# Nanobody mutants against a Pseudomonas ArsR family regulator

The starting design is a 122-residue nanobody (VHH) modelled on an ArsR family transcriptional regulator from Pseudomonas. All structures and changes in binding here are predictions, not measurements.

Target sequence: MLPLTALANSDRLRLLYLLSQGERNGSDLESMLGIQQPTLSQHLTVLRREELVKTRREGRQVFNRISTPAALAVIQTLYDQFCAGEAP

Starting design: QVQLQESGGGSVQPGGSLTLSCAASGYTSSIHAMGWFRQAPGKENEGVAAISIRTGDTTYADSVKGRFTISRDNAKDTVYLRMNSLKPEDTAIYYCASSLVFSIDKKFYKYWGQGTQVTVSS

Predicted starting complex, target first:
Amino acid sequence: MLPLTALANSDRLRLLYLLSQGERNGSDLESMLGIQQPTLSQHLTVLRREELVKTRREGRQVFNRISTPAALAVIQTLYDQFCAGEAP
Amino acid sequence: QVQLQESGGGSVQPGGSLTLSCAASGYTSSIHAMGWFRQAPGKENEGVAAISIRTGDTTYADSVKGRFTISRDNAKDTVYLRMNSLKPEDTAIYYCASSLVFSIDKKFYKYWGQGTQVTVSS
Repeated sequence: MLPLTALANSDRLRLLYLLSQGERNGSDLESMLGIQQPTLSQHLTVLRREELVKTRREGRQVFNRISTPAALAVIQTLYDQFCAGEAP
Repeated sequence: QVQLQESGGGSVQPGGSLTLSCAASGYTSSIHAMGWFRQAPGKENEGVAAISIRTGDTTYADSVKGRFTISRDNAKDTVYLRMNSLKPEDTAIYYCASSLVFSIDKKFYKYWGQGTQVTVSS
């Protein structure tokens, strides 16, 4: 079952949309989404609990990614239908 | 749905200045960033400048840093691109675009204006 509660927040959807385009550290997520701590961490905790996002550590940085190919496919479909546009 | 309308384009001599405006309408509460992009003849569309509606942060392409300034009004529905010290290589169609994320990368931009021509020639 897709975790609809995790998707019922516009900032979490923007977070997932961004992560569908590639792995990102917390600093990039804060800047690109305009979301400060601790709110960003709270959203990521929800997404990790629902198994939509996983993390890995590289040095001092923590990188976030969509957890599975199935989750990625669902989020990319939502992106294509509701978020994607075509530059001229 | 978001509609974007550019204005302020025109012809100037090298060294001149222009200010472009972009007015947004429709579901503007969905706009988290706005950006300016340009396409010169025979070249790919490239990011010029972007501004975060949430934070006011700005970013610029290296080719325009120090010459161009992106800004927005207090109502957050209009952004501007002040272009100073214009060069012939700045000649392009300039597009306004809006996004759910703050970035200078065109792939993140969903809604696009019709474009306004800027021509810099002696």

Numbering runs sequentially along each chain, not by an antibody scheme. The binder's CDR3 lies across helical target residues, including Arg14, Tyr17, Leu18, Gln21, Met32, Tyr79, Phe82 and Cys83. Binder His32 in CDR1 hydrogen-bonds to target Arg14, CDR2 reaches target Asp11 and Gly34, and framework Tyr95 and Trp112 meet the target's C-terminal tail.

Each mutant is made from and compared with the baseline, the best design so far. Mutated residues always belong to the binder.

## 1. Positions 102 and 108

This mutant changes phenylalanine 102 to aspartate and phenylalanine 108 to tyrosine, both in CDR3. Predicted outcome: a large loss of affinity, with no reliable pose. In the baseline, Phe102 rests on target Met32 and Phe108 on target Tyr17, Leu18, Gln21 and Met32. A carboxylate and a hydroxyl may be costly to bury on this mostly nonpolar patch, though either could be responsible.

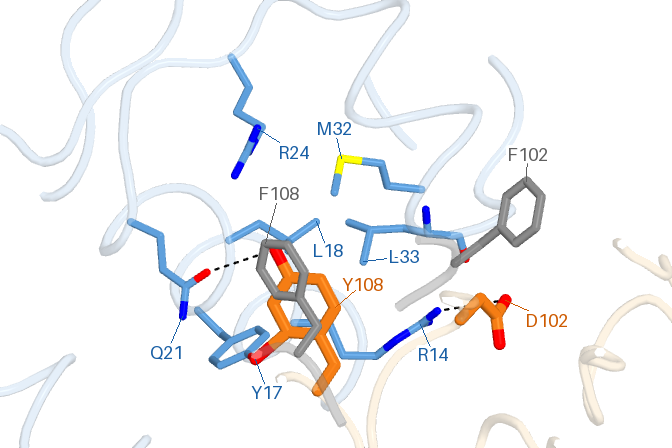
Phenylalanine 102 to aspartate and phenylalanine 108 to tyrosine near target Tyr17, Leu18 and Met32, with old side chains gray, new ones orange and target residues blue. Only one of the repeated predictions is pictured each time, with dashes for its possible hydrogen bonds; the text follows the consensus of the predictions, so the two can differ.

## 2. Position 100

In our computational screen, leucine 100 to serine is predicted to leave binding about the same. This CDR3 residue keeps its backbone hydrogen bond to target Arg14 but no longer reaches target Cys83. That side-chain contact therefore seems to contribute little here.

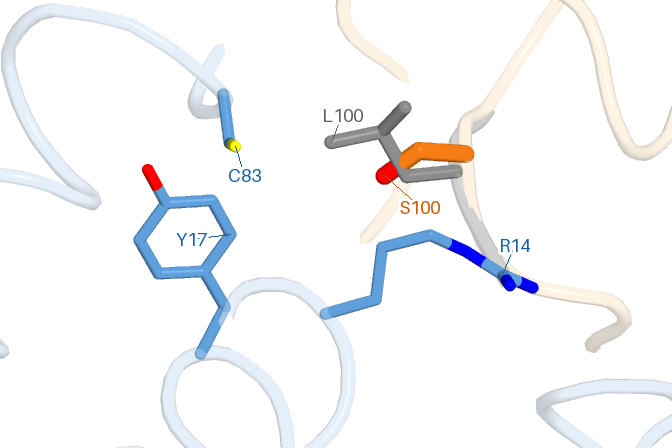
Leucine 100 to serine, with target Arg14, Tyr17 and Cys83.

## 3. Positions 55, 101 and 107

Threonine 55 to tyrosine, valine 101 to isoleucine and lysine 107 to phenylalanine together yield a binder predicted to match the baseline, in a different pose. Residue 55 in CDR2 moves from target Gly34 to Leu18, Gln21, Arg24 and Met32. In CDR3, residue 101 leaves target Tyr17 for Leu72 and Gln76, while residue 107 loses its backbone hydrogen bond to target Tyr79 and only grazes Ala73. With the whole binder displaced, this says little about each mutation in the original pose.

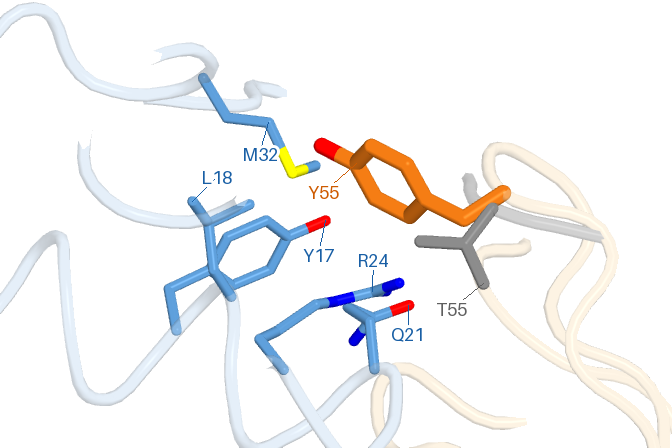
Threonine 55 to tyrosine near target Leu18, Gln21, Arg24 and Met32, with the old binder laid onto the new pose.

## 4. Position 100

The binder with leucine 100 to arginine is expected to hold the target less avidly than the baseline. No dependable pose emerges. The leucine's backbone hydrogen-bonds to target Arg14, so an arginine here plausibly brings like charges together.

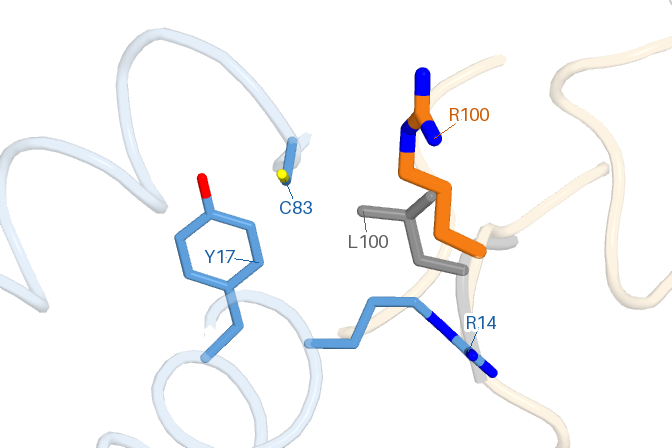
Leucine 100 to arginine, with target Arg14, Tyr17 and Cys83.

## 5. Position 109

The predicted effect of tyrosine 109 to tryptophan is to weaken binding. The tyrosine, in CDR3, only brushes target Gly85, and the mutant cannot be placed with confidence. So faint a contact does not explain the loss, although the larger ring might crowd the loop.

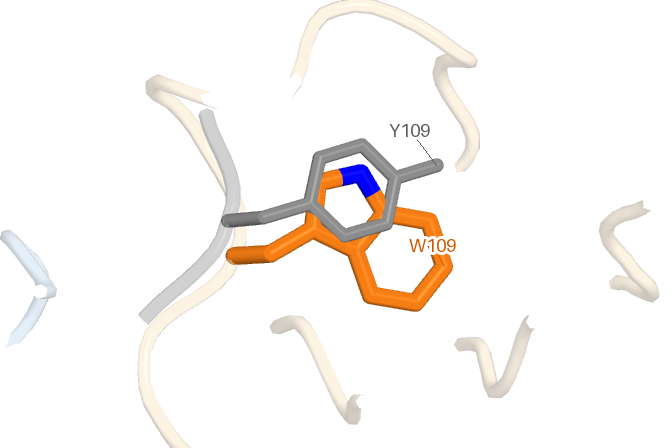
Tyrosine 109 to tryptophan, with no target residue close enough to be drawn.

## 6. Position 109

Predicted binding with tyrosine 109 to histidine improves, and this mutant becomes the baseline. The histidine lightly touches target Cys83 as well as Gly85, and binder Val101 gains contact with target Leu18. Since tryptophan fares worse, a smaller ring may let CDR3 settle more closely on the target.

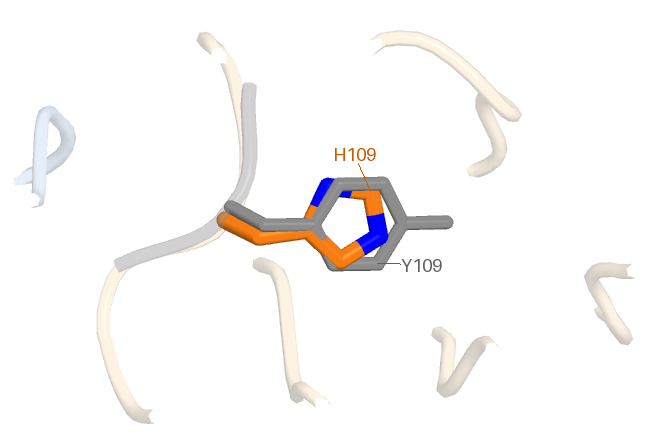
Tyrosine 109 to histidine, with no target residue near enough to appear.

## 7. Position 102

Here the mutation is phenylalanine 102 to threonine. Predicted outcome: essentially no change in affinity. Threonine keeps both the packing and the backbone-to-backbone hydrogen bond with target Met32, which suggests the ring is dispensable. Other contacts rearrange: binder Phe108, for example, leaves target Tyr79 and gains a backbone hydrogen bond to Tyr17.

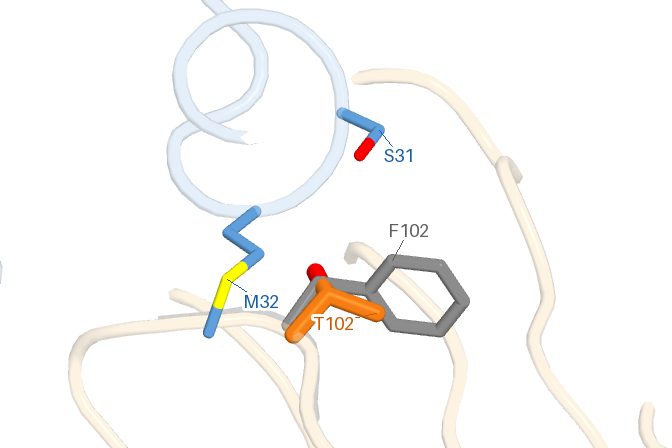
Phenylalanine 102 to threonine, with target Ser31 and Met32.

## 8. Positions 100, 106 and 109

Leucine 100 to glutamate, lysine 106 to methionine and histidine 109 to aspartate are together predicted to weaken binding greatly, leaving no trustworthy pose. In the baseline, Leu100 lies against target Arg14, Tyr17 and Cys83, Lys106 against Ala87, and His109 near Cys83 and Gly85. CDR3 becomes much more negative, which may suit neither the nonpolar residues nor nearby target Glu86. No single mutation can be blamed.

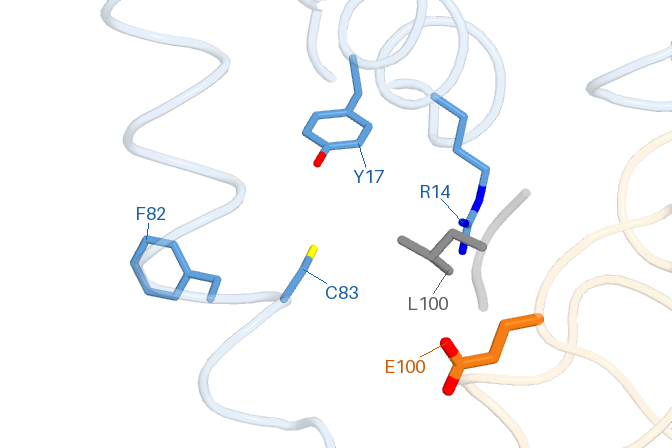
Leucine 100 to glutamate, with target Arg14, Tyr17, Phe82 and Cys83.

## 9. Position 107

Lysine 107 to arginine yields a far looser binder in the prediction, with an uncertain pose. The lysine's backbone hydrogen-bonds to target Tyr79, a bond that arginine could also make. The charge is unchanged too, so the contacts do not explain the loss; the broader guanidinium group may fit poorly.

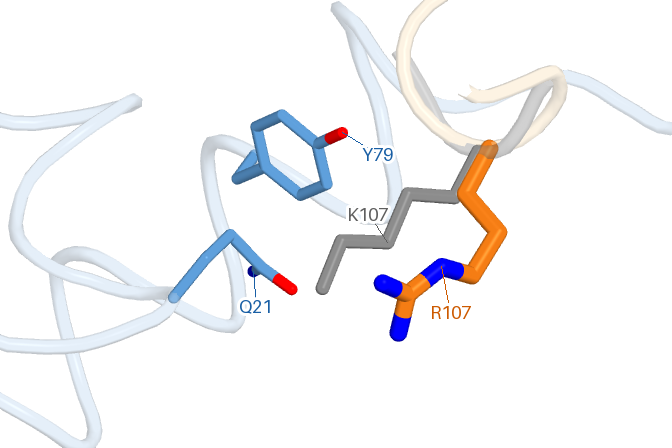
Lysine 107 to arginine, with target Gln21 and Tyr79.

## 10. Positions 54 and 101

With arginine 54 to lysine and valine 101 to isoleucine, the binder is expected to grip the target more avidly. Both mutations carry forward. In CDR2, Arg54 forms a salt bridge with target Asp11 and touches Gly34, but sits near the like charge of target Arg14; Lys54 makes no lasting contact. Ile101 keeps target Leu18 and Met32 and adds Cys83, which binder Leu100 releases. Reduced repulsion, fuller nonpolar packing or both could account for the gain.

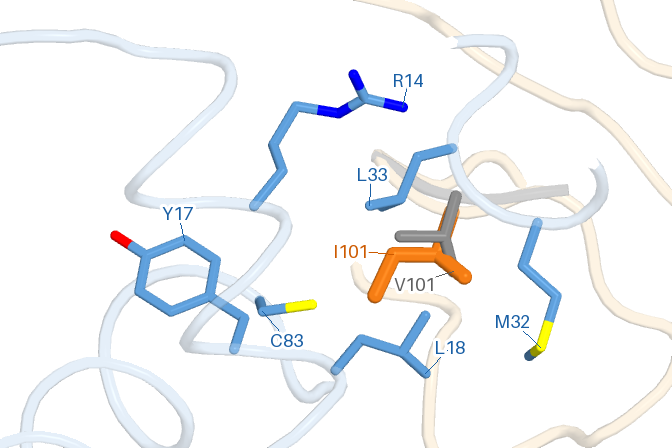
Valine 101 to isoleucine, with target Leu18, Met32 and Cys83.

## 11. Positions 107 and 110

What lysine 107 to phenylalanine and lysine 110 to tyrosine do to predicted binding is weaken it sharply. No clear pose remains. In the baseline, Lys107 rests on target Gln21 and bonds through its backbone to Tyr79. Lys110, also in CDR3, lies along target Phe82 and Cys83 and hydrogen-bonds to the Gln81 backbone. Rigid rings may be poor substitutes for these flexible, charged chains, though their effects cannot be separated.

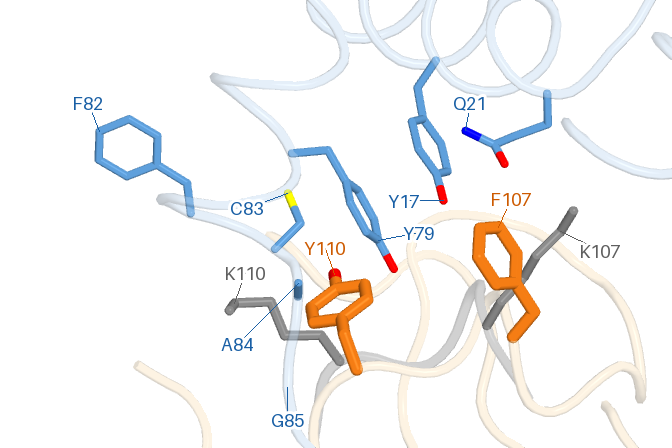
Lysine 107 to phenylalanine and lysine 110 to tyrosine, with target Gln21, Tyr79, Phe82 and Cys83.

## 12. Positions 100 and 102

Modelled binding with leucine 100 to aspartate and phenylalanine 102 to leucine worsens. Both backbone hydrogen bonds survive. Asp100 lies against target Arg14 instead of Tyr17, while Leu102 keeps target Met32 and adds Ser31. Binder Phe108 also shifts from target Tyr79 to Tyr17. Any attraction between the aspartate and Arg14 appears too small to offset the pair's cost.

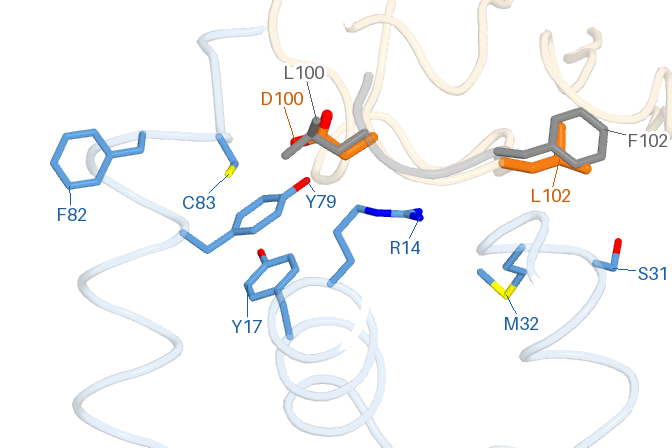
Leucine 100 to aspartate and phenylalanine 102 to leucine, with target Arg14, Tyr17, Ser31 and Met32.

## 13. Position 103

This mutant takes serine 103 to asparagine. Predicted outcome: about the same affinity. Both small polar residues only skim target Met32, consistent with a CDR3 position at the rim of the interface.

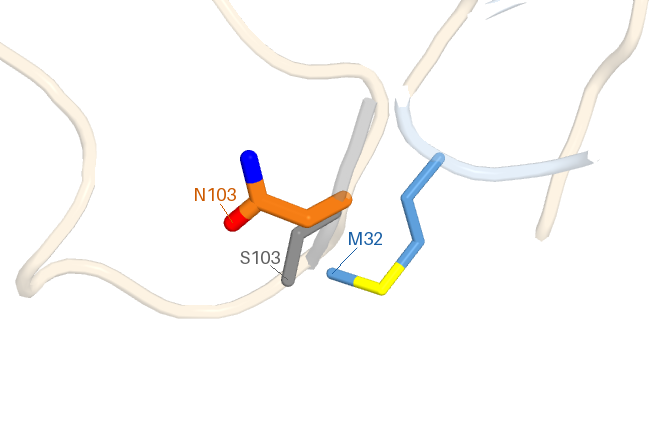
Serine 103 to asparagine, with target Met32.

## 14. Positions 103, 104 and 106

Serine 103 to asparagine, isoleucine 104 to arginine and lysine 106 to alanine are predicted to strengthen binding greatly. All three enter the baseline. Asn103 still skims target Met32, and residue 104 has no stable target contact before or after. Where Lys106 rests on target Ala87, Ala106 lightly touches Gly85, Glu86 and Ala87.

Framework Asn45 now meets target Ala87, and binder Lys107 takes over from His109 a backbone-to-backbone hydrogen bond with target Gly85. Binder Lys110 loses contact with target Cys83. The shorter residue at 106 may let the target's tail sit closer. Asn103 alone is neutral, so the gain probably involves 104 or 106, but neither is isolated.

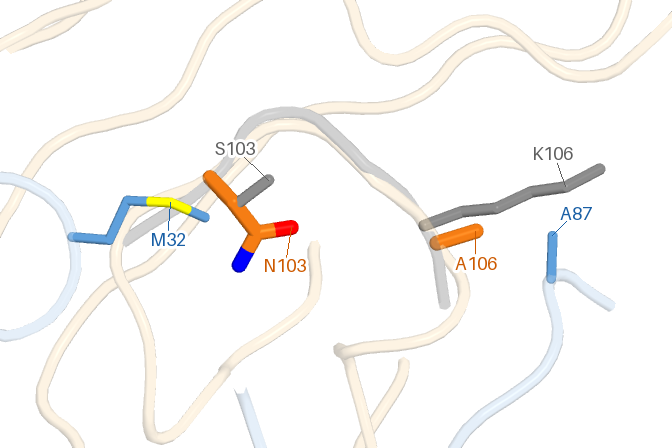
Serine 103 to asparagine and lysine 106 to alanine, with target Met32 and Ala87.

## 15. Position 100

Leucine 100 to glycine gives a binder predicted to be much looser. The backbone hydrogen bond to target Arg14 persists, but packing on Tyr17 is gone. Binder Ile101 also loses target Leu18, and Asn45 loses target Ala87. Serine is tolerated in the starting design, so the cause may be glycine's flexibility, or a greater reliance on leucine in this baseline.

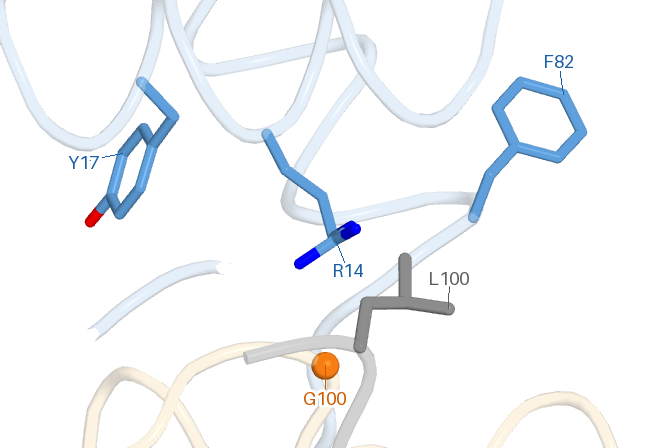
Leucine 100 to glycine, with target Arg14, Tyr17 and Phe82.

## 16. Positions 100, 102 and 103

The binder with leucine 100 to valine, phenylalanine 102 to isoleucine and asparagine 103 to aspartate is expected to bind far less avidly. Val100 trades packing on target Tyr17 for Arg14 and Cys83, Ile102 adds target Leu33, and Asp103 presses on Met32. Meanwhile, binder Asn45 loses target Ala87, and Lys107 loses its bond to target Gly85. The new local contacts seem not to compensate for a weaker hold on the tail, though the responsible mutation is unknown.

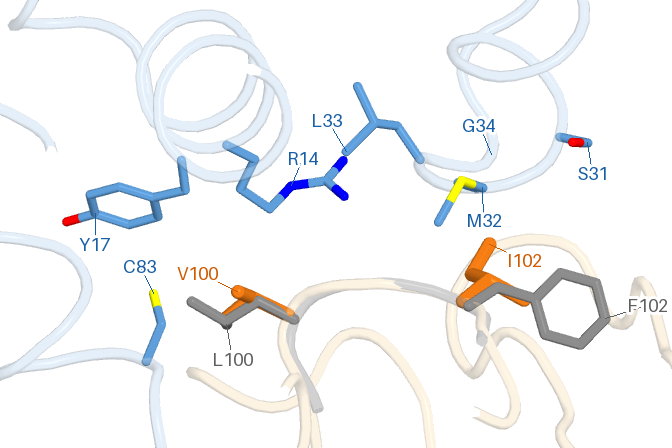
Leucine 100 to valine and phenylalanine 102 to isoleucine, with target Arg14, Tyr17, Met32, Leu33 and Cys83.

## 17. Position 110

The computed effect of lysine 110 to valine is to weaken binding severely, and no convincing pose is found. The lysine lies along target Phe82 and hydrogen-bonds to the backbone of Gln81, near the end of a helix, where positive charge is generally favorable. Valine has neither the reach nor a side-chain donor, which probably explains the loss.

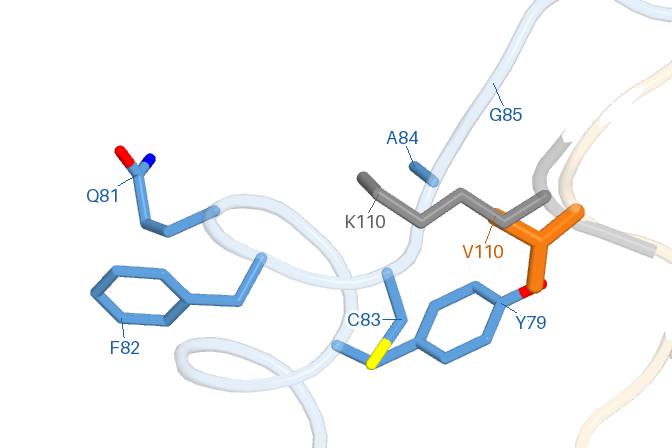
Lysine 110 to valine, with target Gln81, Phe82 and Cys83.

## 18. Position 106

Predicted binding with alanine 106 to glycine worsens greatly, with the pose left in doubt. The alanine's light contacts with target Gly85, Glu86 and Ala87 hardly account for so large a drop. Glycine may instead loosen the loop that positions binder Lys107 and Phe108.

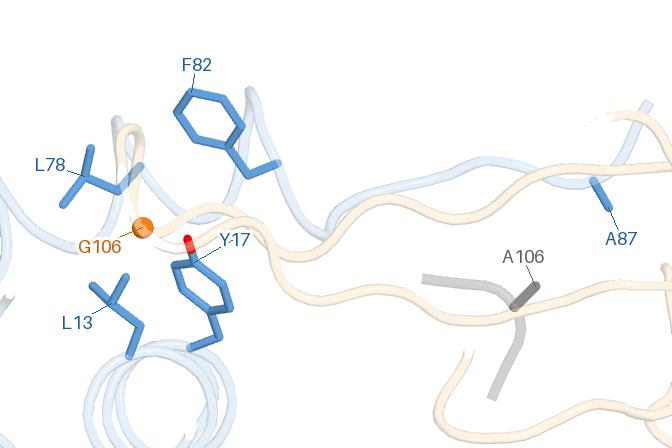
Alanine 106 to glycine near target Tyr17, Phe82 and Ala87, with the mutant laid onto the baseline's pose.

## 19. Positions 32, 106 and 107

This mutant combines histidine 32 to tryptophan, alanine 106 to histidine and lysine 107 to serine. Predicted outcome: a large loss of affinity. Trp32 in CDR1 still rests on target Arg14, and His106 lies against target Ala87. Ser107 keeps the backbone hydrogen bonds to target Tyr79 and Gly85 but no longer reaches Gln21. Binder Asn45 loses target Ala87, and Lys110 loses target Phe82. Bulk at 106 or a short chain at 107 could unsettle the tail, and Trp32 may also contribute.

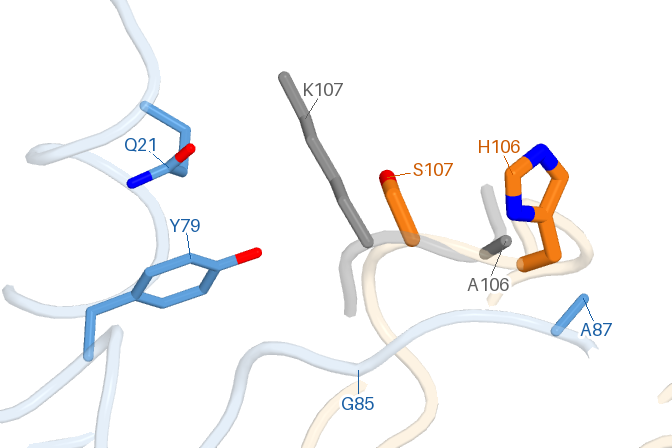
Alanine 106 to histidine and lysine 107 to serine, with target Gln21, Tyr79, Gly85 and Ala87.

## The final design

Mutant 14 is the best overall, predicted to bind far better than the starting design and with a confidently modelled interface. It carries His109 from mutant 6, Lys54 and Ile101 from mutant 10, and its own Asn103, Arg104 and Ala106.

Final sequence: QVQLQESGGGSVQPGGSLTLSCAASGYTSSIHAMGWFRQAPGKENEGVAAISIKTGDTTYADSVKGRFTISRDNAKDTVYLRMNSLKPEDTAIYYCASSLIFNRDAKFHKYWGQGTQVTVSS

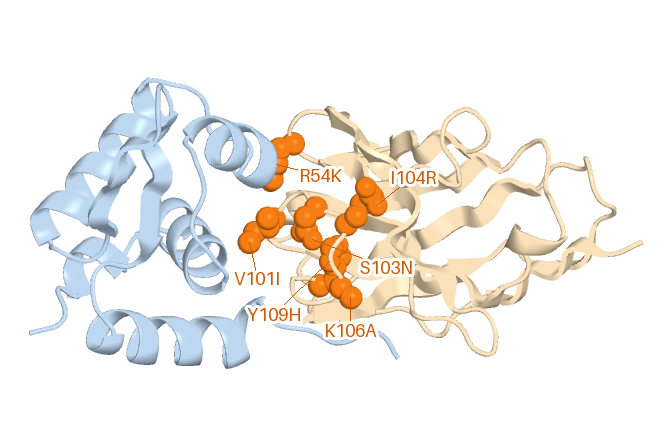
The whole final complex, with the target pale blue, the binder pale orange and side chains that differ from the start as orange spheres.

## What this target wants from a binder

The predictions favor a CDR3 that covers the nonpolar helical patch, with Leu100 on target Tyr17, Ile101 on Leu18 and Met32, and Phe108 on Leu18, Gln21 and Tyr79. Backbone hydrogen bonds anchor the loop, from binder 100 to target Arg14, 102 to Met32, and 107 to Tyr79 and Gly85. Position 102 accepts threonine as well as phenylalanine, and 103 accepts serine or asparagine.

Toward the target's C-terminus, the models favor lysine at both 107 and 110, histidine over larger rings at 109, and alanine at 106, introduced together with Arg104. Framework Asn45, Tyr95 and Trp112 hold the tail, while His32 rests on target Arg14. The salt bridge from position 54 appears expendable.

The predictions argue against glycine at 100 or 106, arginine at 100 or 107, tryptophan at 109 and valine at 110. Every mutant that adds an acidic residue to CDR3 also fares worse, although each carries other mutations too.